The surface that the binder covered on this SAVED domain-containing protein from Mycobacteriales was broad, taking in two exposed strand edges, the helices beside them and an arginine-bearing loop in between. The starting design, a 64-residue minibinder, laid a strand of its own along each edge.

Target: MPAQLGSSHRILTTGHMRQATGFLLGAKLLRVLRYEVGIRQGGQLWTSEVATESFELNVTEQHVGHGPDIALIVNVAANAASQATEWILQNAIPVDTILTATPAIGWGPSAVTTPVAANSLAVSIRDLARNHASSGTLHLFLIGPLGLAVLMGHHWNRVP

Starting binder: LPDLEIKEFDSPPINSDGDKERTERVEIIDEDTGKKYYLYITLRKDPEKPNKWEIVDTRLEEIN

Modelled complex:
Amino acid sequence: MPAQLGSSHRILTTGHMRQATGFLLGAKLLRVLRYEVGIRQGGQLWTSEVATESFELNVTEQHVGHGPDIALIVNVAANAASQATEWILQNAIPVDTILTATPAIGWGPSAVTTPVAANSLAVSIRDLARNHASSGTLHLFLIGPLGLAVLMGHHWNRVP
Amino acid sequence: LPDLEIKEFDSPPINSDGDKERTERVEIIDEDTGKKYYLYITLRKDPEKPNKWEIVDTRLEEIN
Repeated sequence: MPAQLGSSHRILTTGHMRQATGFLLGAKLLRVLRYEVGIRQGGQLWTSEVATESFELNVTEQHVGHGPDIALIVNVAANAASQATEWILQNAIPVDTILTATPAIGWGPSAVTTPVAANSLAVSIRDLARNHASSGTLHLFLIGPLGLAVLMGHHWNRVP
Repeated sequence: LPDLEIKEFDSPPINSDGDKERTERVEIIDEDTGKKYYLYITLRKDPEKPNKWEIVDTRLEEIN
């Protein structure tokens, strides 16, 4: 952890990074030091300093094999379930079950438009992943904005 | 908690992508102090899991 930040709690990220990097940053650099994170998304500040509420997901399960792993496809901005499924099969990833999670209101640009919704979705996905935990690897496919990736990472290992 | 691999779908290539390690730069603002920094994040690829990256170094550079 960078010592130059000292006792600071509130970090706003700006600019661009890959989604995996955003998730890892949210999870690793901010989790254990009581940081709150923010990221500018579509002209809004998506901060983790908001109350979360329930976020309804439509979840489908597809049994595809007998391996130790689980795949979780999160369709927010678009529906990429078939492309992700094809990738899993083509690369022989040892997945037992593919979970596809979609906002109950449907995927698209209006599915998540506020920081409350983004944080609430992040918590819902974390809980879904925990309820389906296996002895193997969880393969996460997020089809959504960078701000959601950062917030999902931030919430991933937080206790309630 | 399970081991996690995050898959990027149709992401643009990163020009600094090496075989095993890359560094990304992001701008951050410490909202408590108002200070701005470049945060350099170095990621290394797990040699045993070809799609698993982990952050192995972070460095701050203050922007005046």

All structures here were computed, and every outcome describes a predicted shift in binding that no experiment measured. At each step, a script made one or more substitutions in the parent, the best binder found up to then.

The first step, I6T+E8D+L39H, scored far below the starting design. No reliable pose emerged, so only the old contacts offered clues. Binder I6 had rested on target A20, F23 and L24, binder L39 on target L25, and binder E8 had formed a salt bridge with target R18. Making two greasy side chains polar while shortening the acid may have removed too much at once.

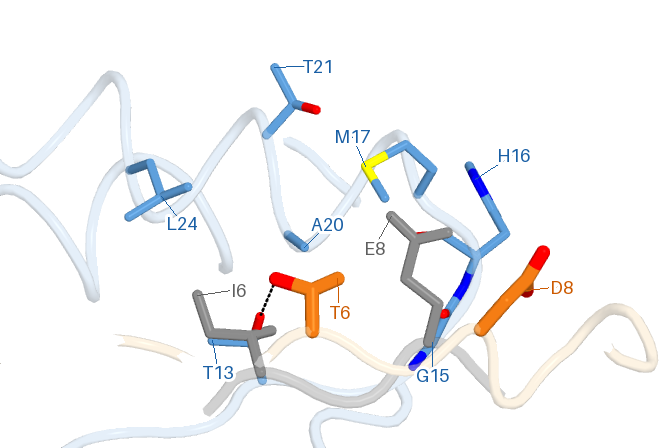
Binder E8D and I6T near target M17, A20, T21 and L24, with old side chains in gray, new ones in orange and target residues in blue. Here and below, any dashes link polar atoms that lie close in one sampled model; the discussion ignores those that don't recur across predictions.

K7Y gave a better predicted binder and became the parent. Like the lysine, the tyrosine lay against target W87, H139 and F141, hydrogen-bonded to H139 and paired its backbone with L140. Since the partners were unchanged, the gain probably came from fit: a flat ring can cover an aromatic patch more fully than a flexible, charged chain. With no other substitution involved, the credit belonged to this one.

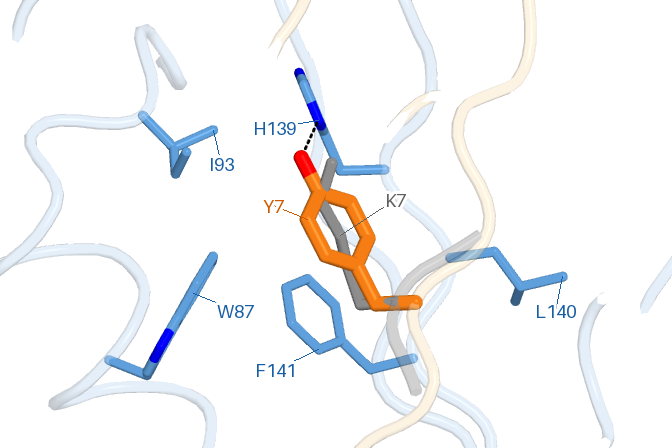
Binder K7Y beside target W87, I93, H139 and F141.

L1I+E31Q+I41Y was inferior by the score. Binder residue 1 moved from target R130 and W156 to A27 and K28, while the glutamine kept the contacts with target R10 and L12. The tyrosine at 41 still touched target T21 but no longer L25, perhaps too bulky to sit where isoleucine had. Binder R22 and E24 also lost hydrogen bonds around target R18 and T21, so the setback had several possible sources.

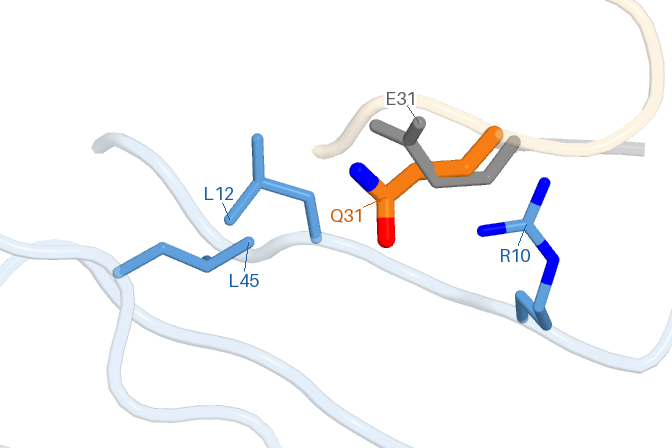
Binder E31Q beside target R10, L12 and L45.

D3Q+E8M+E31D was also predicted to bind worse than the parent. Binder residue 3 lost its backbone pairing with target L138. Methionine at 8 kept contact with target A20 but gave up the salt bridge to R18 and the hydrogen bonds to the nearby backbone, without finding new partners. The aspartate at 31 gained a salt bridge to target R10 as binder D32 lost its own, which looked more like an exchange than an addition.

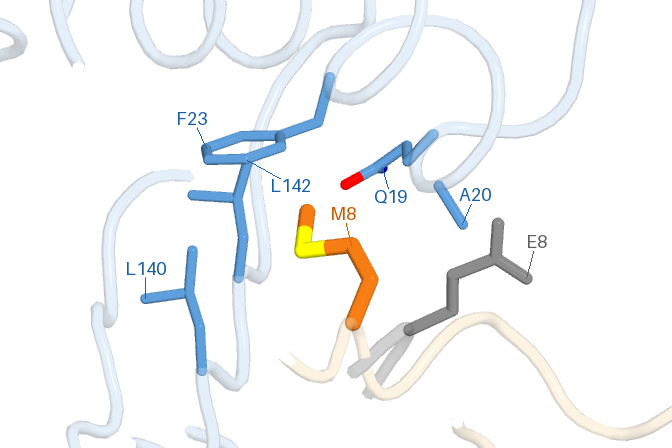
Binder E8M near target Q19, A20 and F23, with the old binder laid onto the new pose.

With D3I+Y7K+I29T, the score fell far below the parent's, and the complex could not be modelled with confidence. This step undid the helpful tyrosine and altered binder residues that paired with both strand edges, D3 at target L138 and I29 at target L12. Losing the ring plausibly contributed, though the other two substitutions could not be cleared.

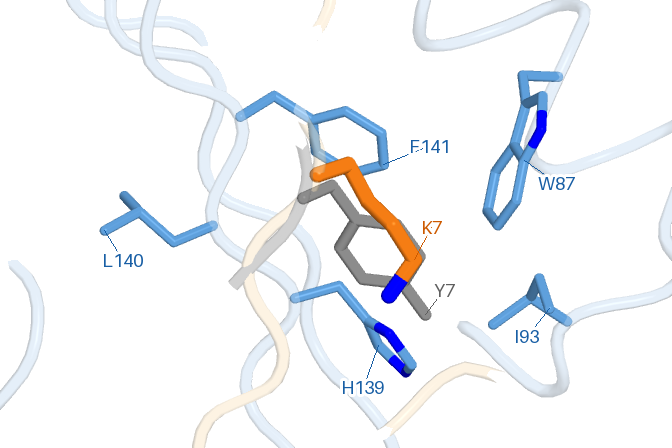
Binder Y7K beside target W87, H139 and F141.

E5N+F9Y+E31R scored above the parent and replaced it. The asparagine preserved the backbone pairing with target L138 and L140 and also touched H139. The tyrosine at 9 stayed on target Q83, A84 and F141, traded W87 for A80 and I143, and added a hydrogen bond to Q83, which a phenylalanine side chain cannot make. The arginine at 31 sat near target R10, a like charge, but formed a salt bridge with target E49. Any of these could have supplied the gain, and all three were carried forward.

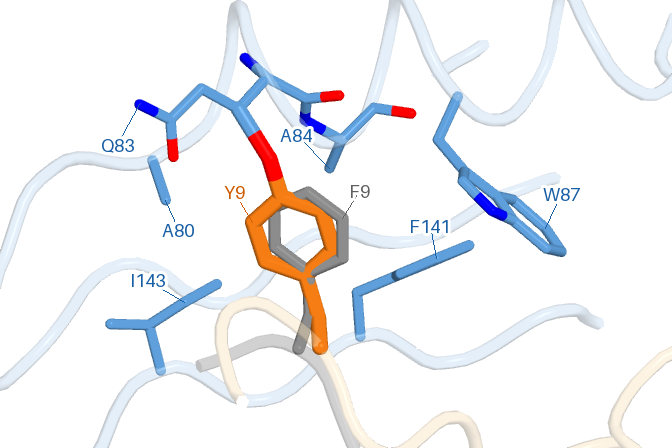
Binder F9Y among target A80, Q83, A84, F141 and I143.

L1Y+I6L+E24D made a poorer predicted binder. Leucine at 6 met the same target residues as isoleucine, namely A20, F23, L24 and L140, although isoleucine generally suits a strand better. The shorter acid at 24 retained its hydrogen bonds but stopped packing against target R18. Binder residue 1 left target R130, W156 and N157 for A129 and A133. None of these shifts stood out as the cause.

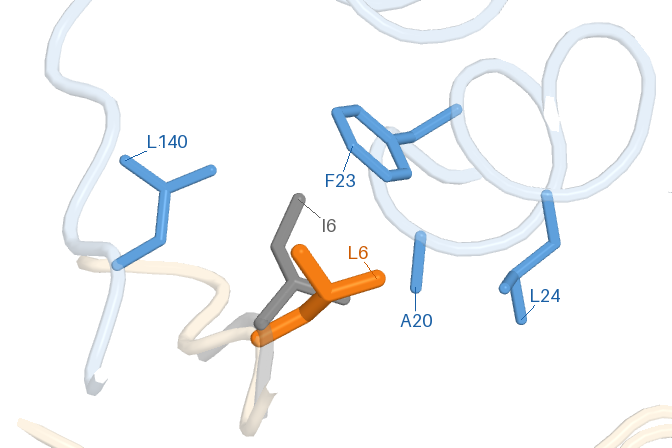
Binder I6L against target A20, F23, L24 and L140.

I6W+I28T+D30I likewise scored below the parent. The tryptophan reached further, to target L142, A149 and M152, but lost L24. On the other edge, threonine at 28 only grazed target I11 and T13, where isoleucine had packed, and isoleucine at 30 exchanged a hydrogen bond with target S8 for contact with L5. Whatever the larger ring offered, it apparently did not offset the rest.

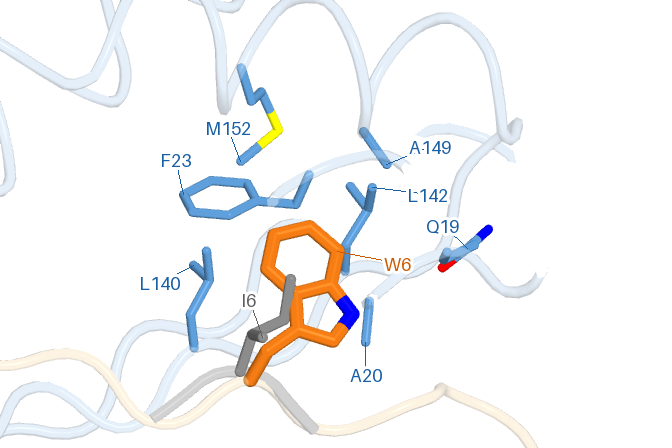
Binder I6W among target F23, L140, L142, A149 and M152.

N51G left the score essentially level, and the parent was retained. The binder's asparagine, in a loop, had only brushed target W87, and the glycine made no lasting contact. A side chain so marginal to the interface probably had little to lose.

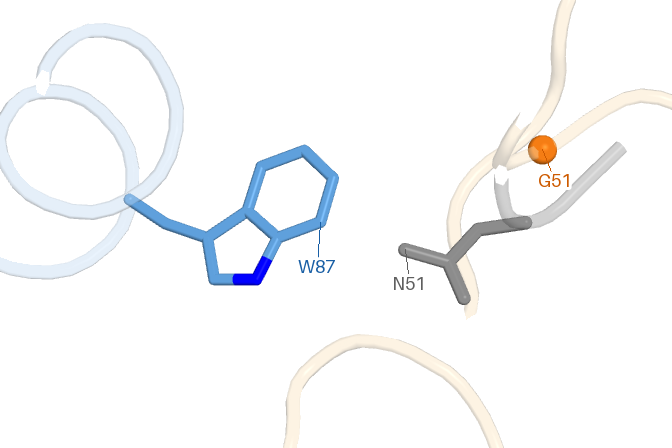
Binder N51G near target W87.

L1Y+R22Y was predicted to bind worse. The tyrosine at the binder's tip kept target N157 but lost R130 and W156. The tyrosine at 22 removed a positive charge from beside target R18 while preserving both the packing on that residue and the hydrogen bond to target T21. That relief might have been expected to help, and the contacts did not make clear why the pair fell short.

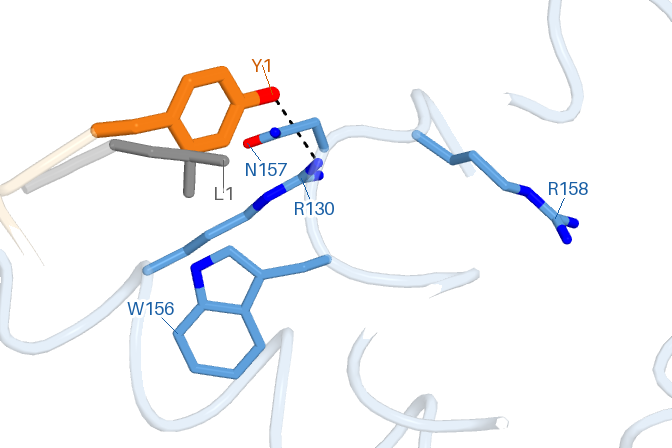
Binder L1Y near target R130, W156 and N157.

E8K+Y9L+E24F was far inferior by the score and yielded no trustworthy pose. In the parent, binder E8 and E24 both met target R18, and E24 also hydrogen-bonded to target T21. Removing both acids and introducing a lysine probably made the binder a poor match for that arginine. The leucine also gave up the ring and hydroxyl that had engaged target F141 and Q83.

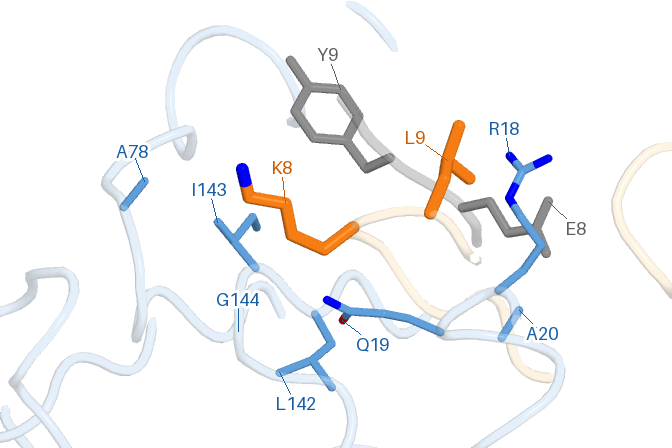
Binder Y9L and E8K near target R18, A20, L142 and I143, with the variant laid onto the earlier design's pose.

N15S+R22E+R31E scored far below the parent. Binder residue 15 had scarcely met the target to begin with. The glutamate at 22 turned a like-charge encounter with target R18 into a salt bridge, but lost the hydrogen bond to target T21. Returning residue 31 to glutamate removed the salt bridge to target E49 and a backbone hydrogen bond to R10. An attractive new charge pair was thus no guarantee of a better prediction.

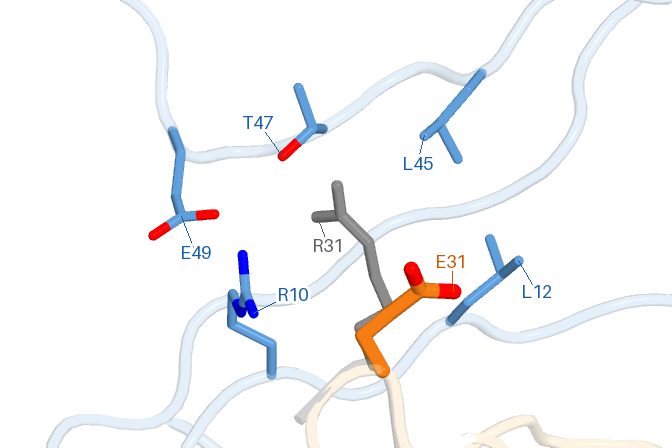
Binder R31E beside target R10, L12 and E49.

E8S+E27L+R31E was another much poorer predicted binder. The serine hydrogen-bonded to the backbone of target Q19 but lost R18 and A20. Leucine at 27 kept the main backbone pairing with target T14, though a further hydrogen bond there disappeared. This time the glutamate at 31 did bridge to target R10, while losing E49 and L12. Two large drops sharing R31E suggested that the arginine was valuable, although neither tested it alone.

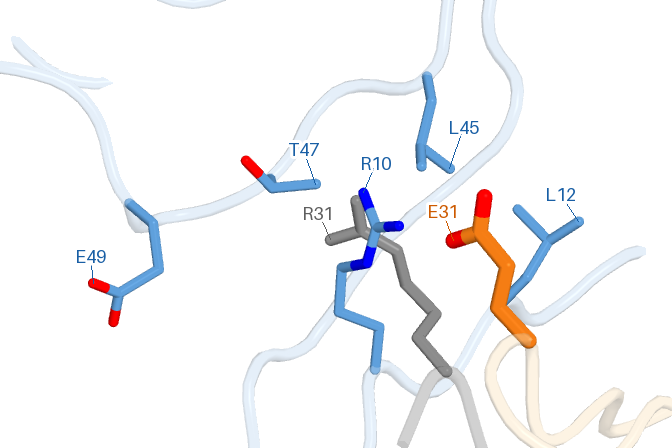
Binder R31E near target R10, L12, L45 and E49.

P2A+Y7R+L43F was predicted to bind far worse. The alanine slipped off target L138, while the phenylalanine added target L24 to the existing contact with T21. Arginine at 7 kept target W87, H139 and F141 but lost I93. The result agreed with the earlier preference for tyrosine over a long basic side chain there, although binder R22 also lost its hold on target R18 and T21, and the blame could not be divided.

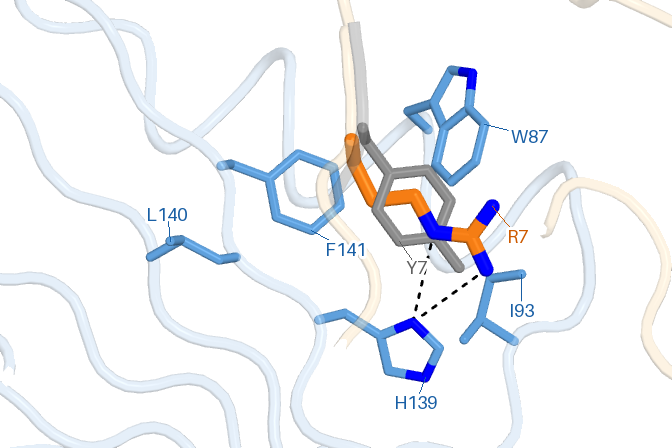
Binder Y7R against target W87, I93, H139 and F141.

E8I+E27I was superior by the score and became the parent. Residue 8 gave up its salt bridge with target R18 and settled on A20, F23, L24 and L140, the hydrophobic site that binder I6 had occupied. I6 in turn gained target L138 and W156, and binder D3 lost its pairing with L138. Together these changes suggested that the strand had slid along the target by two residues, a shift that keeps alternating side chains facing the same way. Isoleucine, branched and at home in strands, may have favored this arrangement where the methionine tried earlier had not. At 27, isoleucine kept the pairing with target T14 and added a backbone hydrogen bond to T13, so it may have shared in the gain.

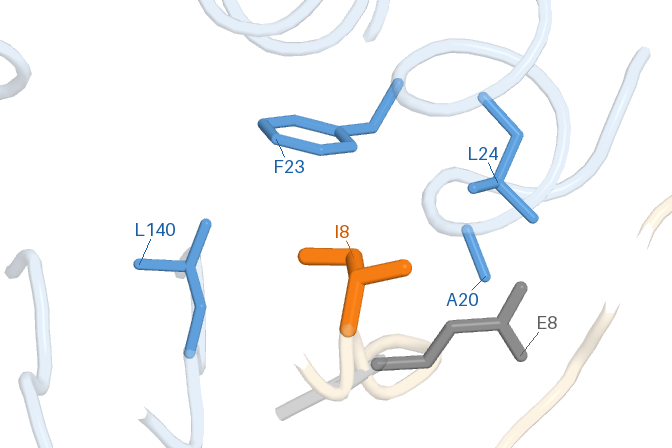
Binder E8I against target A20, F23, L24 and L140, with the old binder laid onto the new pose.

L1Y+S11E+V26P scored above that parent and was kept. The serine at 11 had hardly reached the target, whereas the glutamate lay against target Q19 and I143 and hydrogen-bonded to the backbone of G144. Proline at 26 stayed on target M17 and may have stiffened its loop, while binder P12 and I27 gained packing on target Q83 and T14, respectively. The tyrosine simply kept the leucine's contact with target V159. Having appeared in two poorer variants as well, L1Y showed no clear benefit of its own.

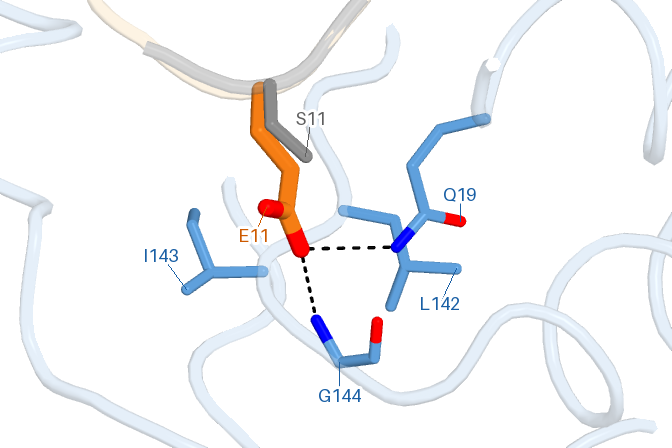
Binder S11E beside target Q19, L142, I143 and G144.

This last variant was the best overall, with a confidently modelled interface and far better predicted binding than the start. It carried L1Y+E5N+K7Y+E8I+F9Y+S11E+V26P+E27I+E31R.

Final binder: YPDLNIYIYDEPPINSDGDKERTERPIIIDRDTGKKYYLYITLRKDPEKPNKWEIVDTRLEEIN

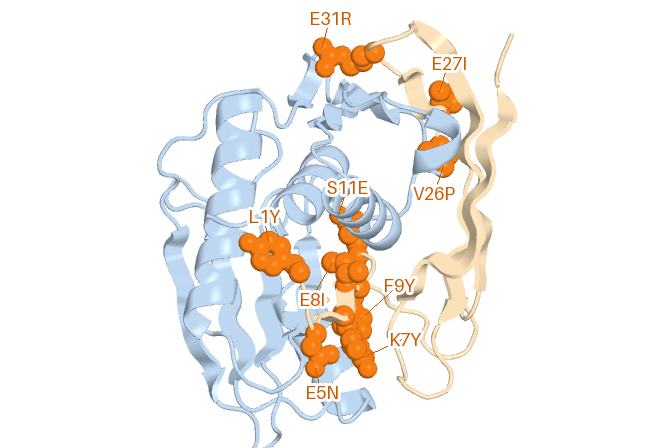
The final complex, with the target in pale blue, the binder in pale orange and the side chains that differ from the start as orange spheres.

Taken together, the predictions favored a binder that paired its backbone with both target edges, at L138 and L140 on one side and R10, L12 and T14 on the other. Along the first, they favored hydrophobic side chains facing target A20, F23, L24, L140 and W156, and an aromatic ring on W87, H139 and F141. In the final design, binder I6 and I8 filled the first role and Y9 had inherited the second from Y7, so these preferences are best attached to sites on the target.

Around target R18, the favored designs kept acids, finally binder D10 for the salt bridge and E24 for hydrogen bonds to the R18 backbone and T21, with E11 reaching target G144 nearby. Along the second edge they had isoleucines at binder positions 27 to 29, R31 toward target E49 and D32 toward target R10, while binder L39, I41 and I55 covered target L24 and L25. The changes to avoid, judged mostly from combined substitutions, were making the hydrophobic contacts polar, stripping the acids from around target R18, replacing the ring on the aromatic patch with lysine or arginine, and returning binder position 31 to an acid.